Scientist: The target is an MSF1-domain-containing protein from Saccharomycetales: MVLWYRSEHNYDFNFATVSLAYFIRYPNPFASHVLSDDTIERFVDAEGKLHSTRIIYKQGKLPRFVRPFLKKVGGTWILEKSIINPQTCEMQTWTSNLDHRRILQVHESAHYKSKSLNAPSTSVRYDVSFSSNFGSWGIKDRIESWSYTRFGENLNKSKKGMFFVMSSLKEHGWNKLREMQIAIKHQPIVEE

The starting design is a 63-residue minibinder: MDKEERAKELVKELKKQYKRLRDVDKKEMVEIAKELIEFFDNPDEVYFFLTLFFKALLEKKKK

This is the structural model for those sequences.
């Protein structure tokens, strides 16, 4: 069974600010569960589009009812791909977990669009699917339902993180954003 | 080469490539380029976002 989560959101920032914030958003105060991000590949193609691939390590918790069946797991590796098309003012993103896929497969895509480079807003549509190959049919449904609910909470945190970065760029300057990000990186990670 | 000189070279090259940018304040462009160099190591990434921001500035000024 596959569960779908679909959401729309609007950022009151121009496309240049939103697209930049997407790549520099980690760390931020709303993403303490993101432990690292590493760019594997980033290039501009012949059409002028920016292609990026990142590997992200996220600290996360599995549902308690599946933990006895698994070795201790500290986090999850995420593959992120993105394409920015400055001609159409669009950014397309795709993310998927690379490990623990028998338990849960999460596929997220997002489509950012603005009317023009200077338009004061940028819309985004999220499309996310959840599926499990774990155990009996009843356990699969519980994993998928749990993931659906938790993803709504995580998406809200992600939106707050993006807004924080974009507001910092606009209101406080890029130096101040960088100083705060350095300070966050040197703080110990606190378990919830 | 230091970040100030790198930023000045990138802005100079961008202004040669896009004639419409010649009227944009060089000081402002250099400051944005310096910040992008701090966030990105790859010159192609810096150039991409520098171009994106300055084209947005040009559209803003046409109003």
């Amino acid at each position: 069974m596959v569960l779908w989560y679909r959401s729309e959101h609007n950022y009151d920032f121009n496309f240049a600010t939103v697209s930049l914030a997407y790549f520099i958003r980690y760390p931020n105060p709303f993403a303490s569960h993101v432990l690292s991000d590493d760019t594997i590949e980033r290039f501009v193609d012949a059409e002028g589009k920016l292609h990026s691939t990142r590997i992200i390590y996220k600290q996360g918790k599995l549902p308690r009812f599946v933990r006895p069946f698994l070795k201790k797991v500290g986090g999850t590796w995420i593959l992120e791909k993105s394409i920015i098309n400055p001609q159409t003012c669009e950014m397309q993103t795709w993310t998927s977990n690379l490990d623990h896929r028998r338990i849960l497969q999460v596929h997220e895509s997002a489509h950012y669009k603005s009317k023009s480079l200077n338009a004061p807003s940028t819309s985004v549509r999220y499309d996310v699917s959840f599926s499990s190959n774990f155990g009996s049919w009843g356990i699969k449904d519980r994993i998928e339902s749990w993931s659906y609910t938790r993803f709504g909470e995580n998406l809200n945190k992600s939106k707050k993180g993006m807004f924080f970065v974009m507001s910092s760029l606009k209101e406080h300057g890029w130096n101040k954003l960088r100083e705060m990000q350095i300070a966050i990186k040197h703080q110990p990670i606190v378990e919830e | 080469m230091d970040k100030e000189e790198r930023a000045k070279e990138l802005v100079k090259e961008l202004k040669k490539q896009y004639k419409r940018l010649r009227d944009v304040d060089k000081k402002e462009m250099v400051e944005i380029a310096k910040e992008l160099i701090e966030f990105f190591d790859n010159p192609d990434e810096v150039y991409f976002f520098l171009t994106l921001f300055f084209k947005a500035l040009l559209e803003k000024k046409k109003k």

How does it sit?

Colleague: The structures and outcomes here are all computed predictions about the interface, not measurements. The binder leans on its third and fourth helices. Its Leu36, Phe39, Phe40, Phe49 and Phe53 cover a hydrophobic surface around target Leu20, Phe23, Ile24 and Trp174, while its Glu45 forms a salt bridge with target Arg42.

Scientist: What does the binder mutant L36W/K60Y do?

Colleague: Leu36 rests against target Leu20 and Trp174, and Lys60 against target Asn118. The pair is predicted to be harmful. No reliable placement emerges, though tryptophan may be too bulky at 36.

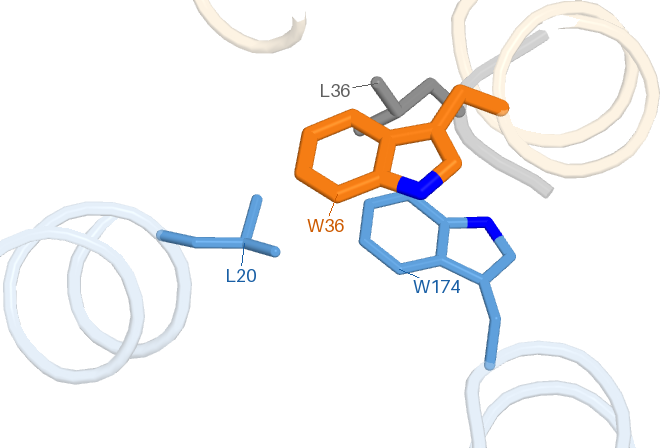
L36W beside target Leu20 and Trp174, with the old side chain gray, the new one orange and target residues blue. Dashes in these pictures mark polar contacts in a single prediction; only those that persist from model to model count as bonds in the text.

Scientist: And E38M/F39A/F48I/L52H?

Colleague: Glu38 and Phe39 share target Arg178, Phe48 lies around target Leu50 and Ile84, and Leu52 meets target Ala16 and Leu117. The modelled interaction gets weaker. The binding arrangement is uncertain, but shrinking two phenylalanines plausibly sacrifices hydrophobic coverage.

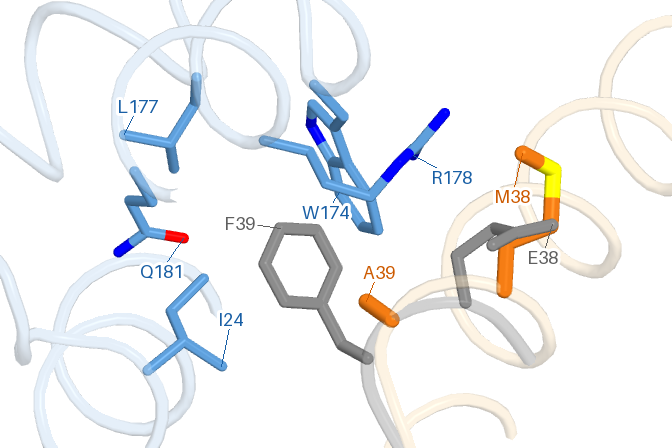
F39A and E38M, laid onto the earlier pose, near target Ile24, Leu177 and Arg178.

Scientist: What about L36A/F48I/A56V/K63E?

Colleague: Leu36 and Phe48 occupy those hydrophobic patches, Ala56 touches target Leu117, and Lys63 has no regular partner. This is computed to be unfavorable, so the start remains the current lead. The new contacts are unclear; smaller residues at 36 and 48 may leave gaps.

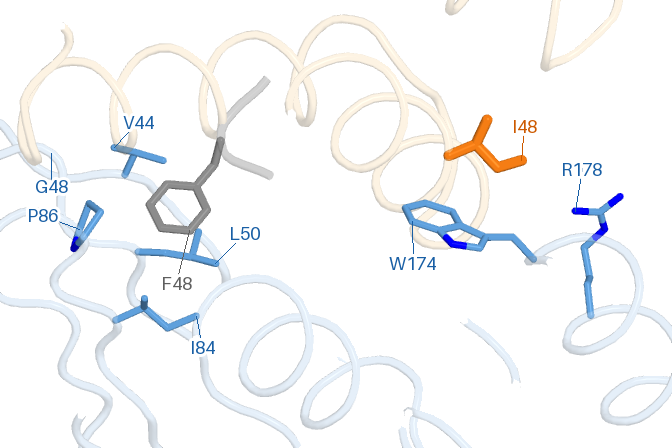
F48I, laid onto the earlier pose, near target Val44, Leu50, Ile84 and Pro86.

Scientist: How does E35K/E38L fare?

Colleague: Glu35 touches target Trp174 and Asn175, and Glu38 touches target Arg178. The swaps are predicted to boost binding and enter the current lead. Lys35 keeps target Trp174, while Leu38 meets target Asn175 and Arg178, hydrogen-bonding to the arginine through its own backbone. Binder Ile32 and Phe40 lose target Trp174 and Phe23, respectively. Lysine may suit the aromatic ring, and leucine the arginine's aliphatic stem.

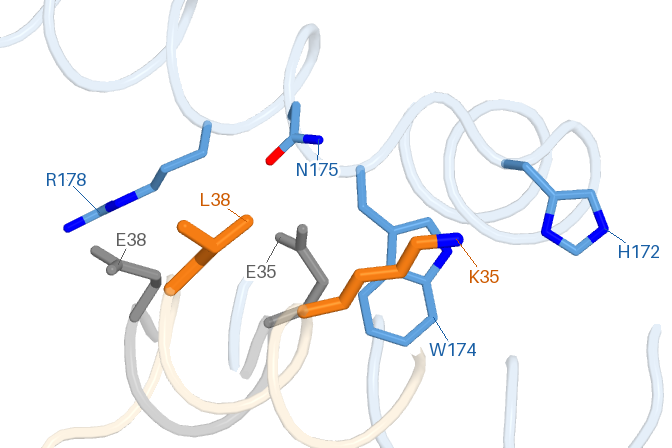
E38L and E35K with target Trp174, Asn175 and Arg178.

Scientist: What happens with F39Y/K55L?

Colleague: Phe39 sits among target Ile24, Trp174, Leu177 and Arg178, and Lys55 touches target Leu117. This mutant is predicted to be strongly deleterious. It has no dependable pose. Burying tyrosine's hydroxyl could be costly, but the swaps cannot be separated.

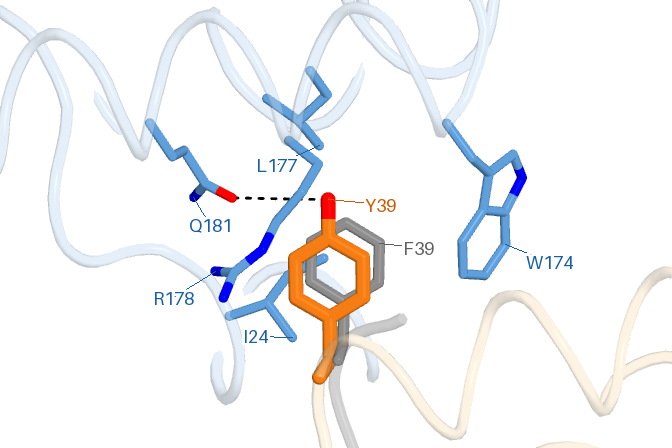
F39Y among target Ile24, Trp174, Leu177 and Arg178.

Scientist: And K15R/D44I?

Colleague: Neither Lys15 nor Asp44 consistently reaches the target. The pair is predicted to be helpful and is carried forward. Arg15 stays out of contact, but Ile44 lies against target Arg42, perhaps covering its nonpolar stem. Binder Asn42 also reaches that arginine, Phe40 regains target Phe23, and Lys55 leaves target Leu117.

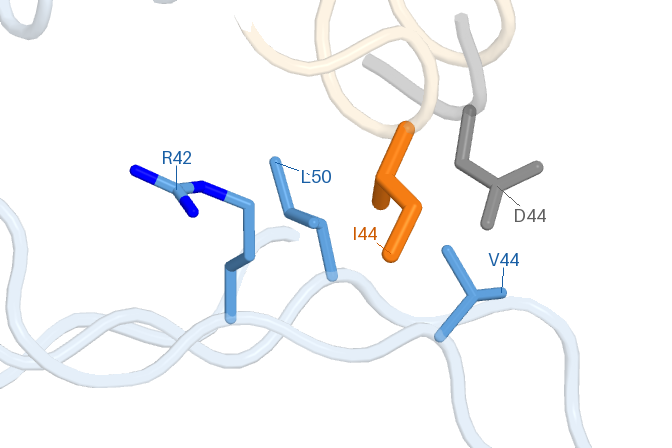
D44I beside target Arg42, Val44 and Leu50.

Scientist: What comes of R20E/I32Q/N42D/A56L?

Colleague: Binder Arg20 and Ile32 currently lack stable contacts, Asn42 touches target Arg42, and Ala56 touches target Leu117. The modelled interaction gets stronger, making this the current lead. Asp42 adds a salt bridge to target Arg42, Gln32 reaches target Trp174, and Leu56 spans target Leu117 and Asn118. Glu20 has no partner, and Leu38 shifts its packing from target Arg178 to Trp174. Charge pairing and fuller packing may both contribute.

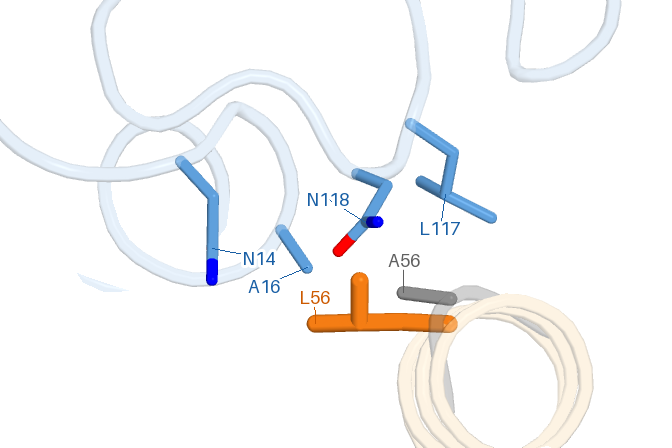
A56L near target Leu117 and Asn118.

Scientist: How about V24I/K35E?

Colleague: Binder Val24 is in a loop off the interface, and Lys35 lies on target Trp174. These swaps are predicted to diminish binding. Glu35 still touches that ring, but binder Gln32 and Leu38 lose it. Since the new isoleucine makes no lasting contact, the charge reversal is the likelier cause, consistent with the earlier gain involving Lys35.

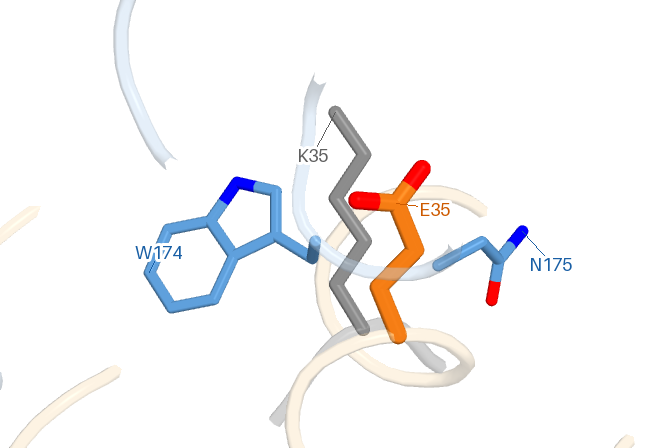
K35E beside target Trp174 and Asn175.

Scientist: What does L38F/E45L/L56P/K63R do?

Colleague: Leu38 hydrogen-bonds through its backbone to target Arg178, Glu45 pairs with target Arg42, and Leu56 covers target Leu117 and Asn118, which Lys63 only grazes. The result is computed to be highly unfavorable. Phe38 touches target Arg178 without the hydrogen bond, Leu45 cannot form a salt bridge, Pro56 keeps only target Leu117, and Arg63 is unengaged. Binder Asp42 also loses its packing against target Arg42. Lost polar pairing and a helix distorted by proline are both plausible causes.

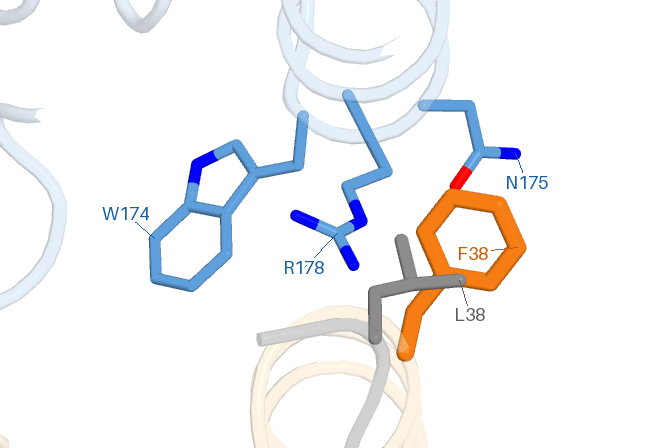
L38F with target Trp174, Asn175 and Arg178.

Scientist: And F40Y/D42S/L56M/E59Y?

Colleague: Phe40 covers target Leu20, Phe23 and Ile24, Asp42 pairs with target Arg42, and Leu56 and Glu59 share target Leu117. This combination is predicted to be harmful. Tyr40 loses target Phe23, and Ser42 loses the salt bridge. Met56 trades target Asn118 for Asn14, while Tyr59 moves to target Asn118. The missing charge or a hydroxyl in the greasy patch could explain it.

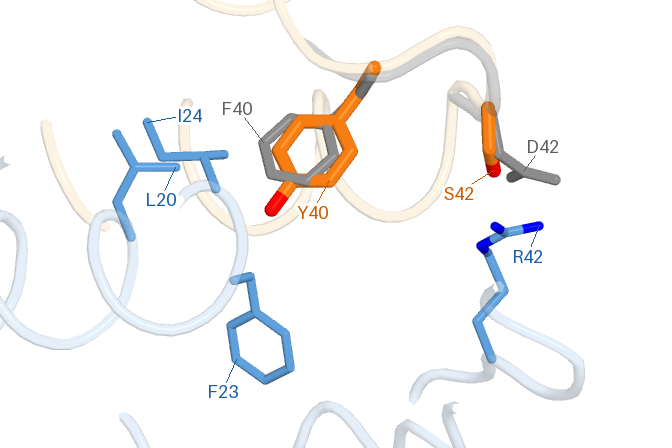
F40Y and D42S with target Leu20, Phe23, Ile24 and Arg42.

Scientist: What about F49Y/L52N/F53Y/E59W?

Colleague: Phe49 touches target Ser19, Leu20, Phe23 and Ile84. Leu52 and Phe53 share target Ala16, and Glu59 meets target Leu117. The modelled interaction gets much weaker. The binder cannot be placed with confidence, possibly because three hydrophobic side chains now carry polar groups that resist burial.

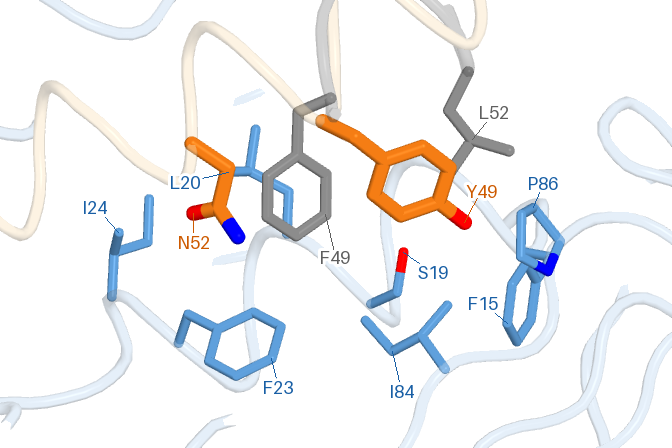
F49Y and L52N near target Ser19, Leu20, Phe23 and Ile84.

Scientist: How does F39L/F49W turn out?

Colleague: Phe39 stretches from target Ile24 to Leu177 and Arg178, and Phe49 fills the site by target Phe23. The swaps are predicted to diminish binding sharply. Leu39 gains target Leu20 but loses Leu177 and Arg178, and binder Leu38 loses its hydrogen bond. Trp49 keeps the same partners, while Phe40 loses target Phe23. Leucine may be too short, or tryptophan may crowd its neighbors.

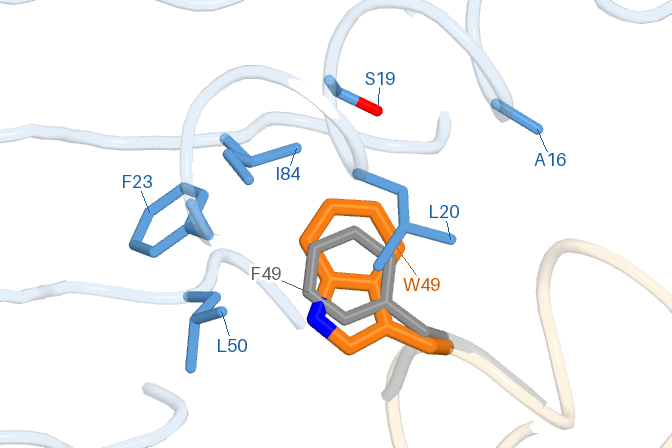
F49W among target Ser19, Leu20, Phe23 and Ile84.

Scientist: And F39V/F49W?

Colleague: These replace the same two phenylalanines in their hydrophobic sites, and are predicted to be very harmful. Val39 reaches only target Ile24 and Trp174, and binder Gln32 and Leu38 lose that tryptophan. Trp49 again keeps its partners. Both mutants shrink 39 and enlarge 49, so either change could be responsible.

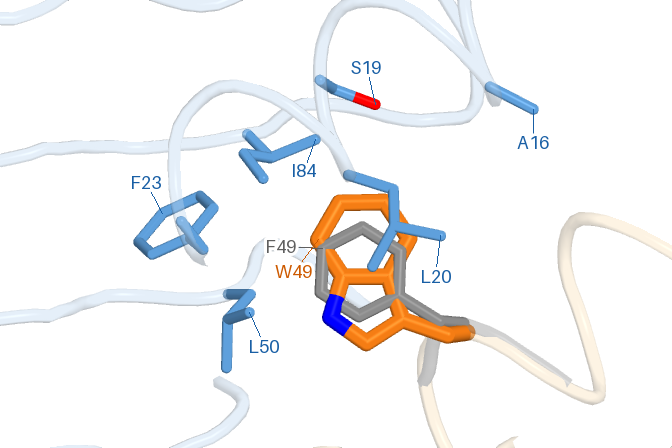
F49W with target Ala16, Leu20, Phe23 and Ile84.

Scientist: What happens with L52W/F53W?

Colleague: Leu52 touches target Ala16 and Leu117, and Phe53 touches target Ala16, Leu20 and Trp174. This is computed to be strongly unfavorable. Trp52 adds target Phe15, Pro86 and Cys89, but Trp53 loses its hold on the target. Extra contacts at one position apparently cannot make up for a displaced neighbor.

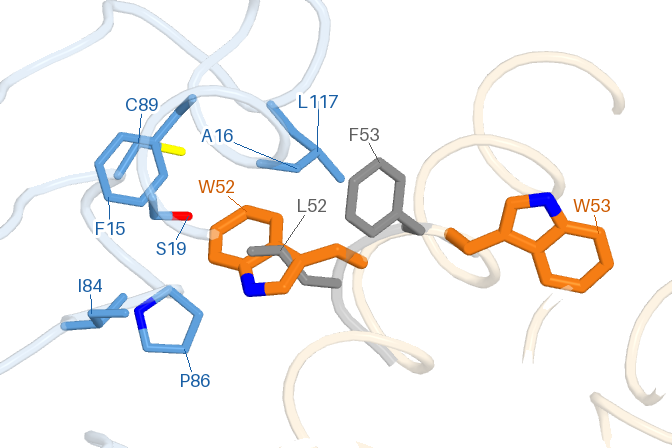
L52W and F53W with target Phe15, Ala16, Pro86, Cys89 and Leu117.

Scientist: What about E9K/I37Q?

Colleague: Glu9, in the binder's first helix, and Ile37, in its third, have no consistent target partners. The pair is predicted to be beneficial and is kept. Neither new residue engages the target, so the contacts do not explain the gain.

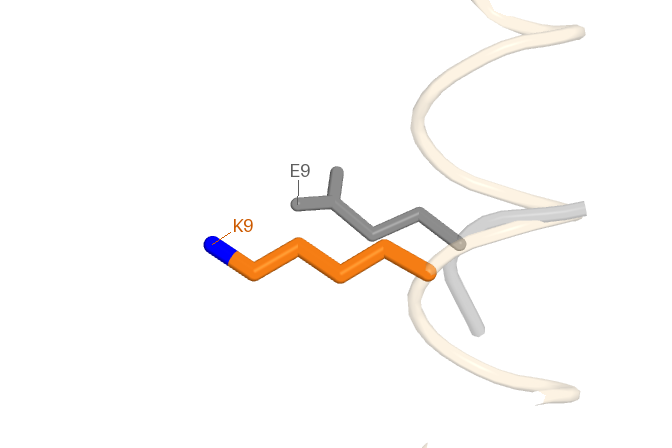
E9K, with no target residue close enough to draw.

Scientist: Which design comes out best overall?

Colleague: That mutant, which carries E9K/K15R/R20E/I32Q/E35K/I37Q/E38L/N42D/D44I/A56L. It has a confidently modelled interface and is predicted to be far more favorable than the start: MDKEERAKKLVKELRKQYKELRDVDKKEMVEQAKKLQLFFDDPIEVYFFLTLFFKLLLEKKKK

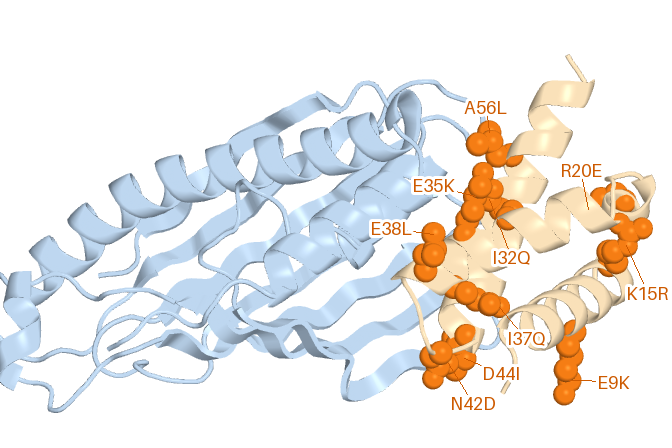
The whole final complex, with the target pale blue, the binder pale orange and side chains that differ from the start as orange spheres.

Scientist: So what does this target want from a binder?

Colleague: The predictions favor keeping the binder's hydrophobic center: phenylalanines at 39, 40, 48, 49 and 53, and leucines at 36 and 52. The gains come with changes outside it. Target Arg42 appears to suit acidic residues at binder 42 and 45, with isoleucine at 44. Target Trp174 suits binder Gln32, Lys35 and Leu38, the last also offering its backbone to target Arg178. Target Leu117 and Asn118 suit leucine at binder 56.

Because the swaps come in groups, each preference is an inference. Still, the predictions argue against shrinking the central side chains, enlarging them to tryptophan or giving them polar groups, and against removing the salt bridges or putting proline in the fourth helix.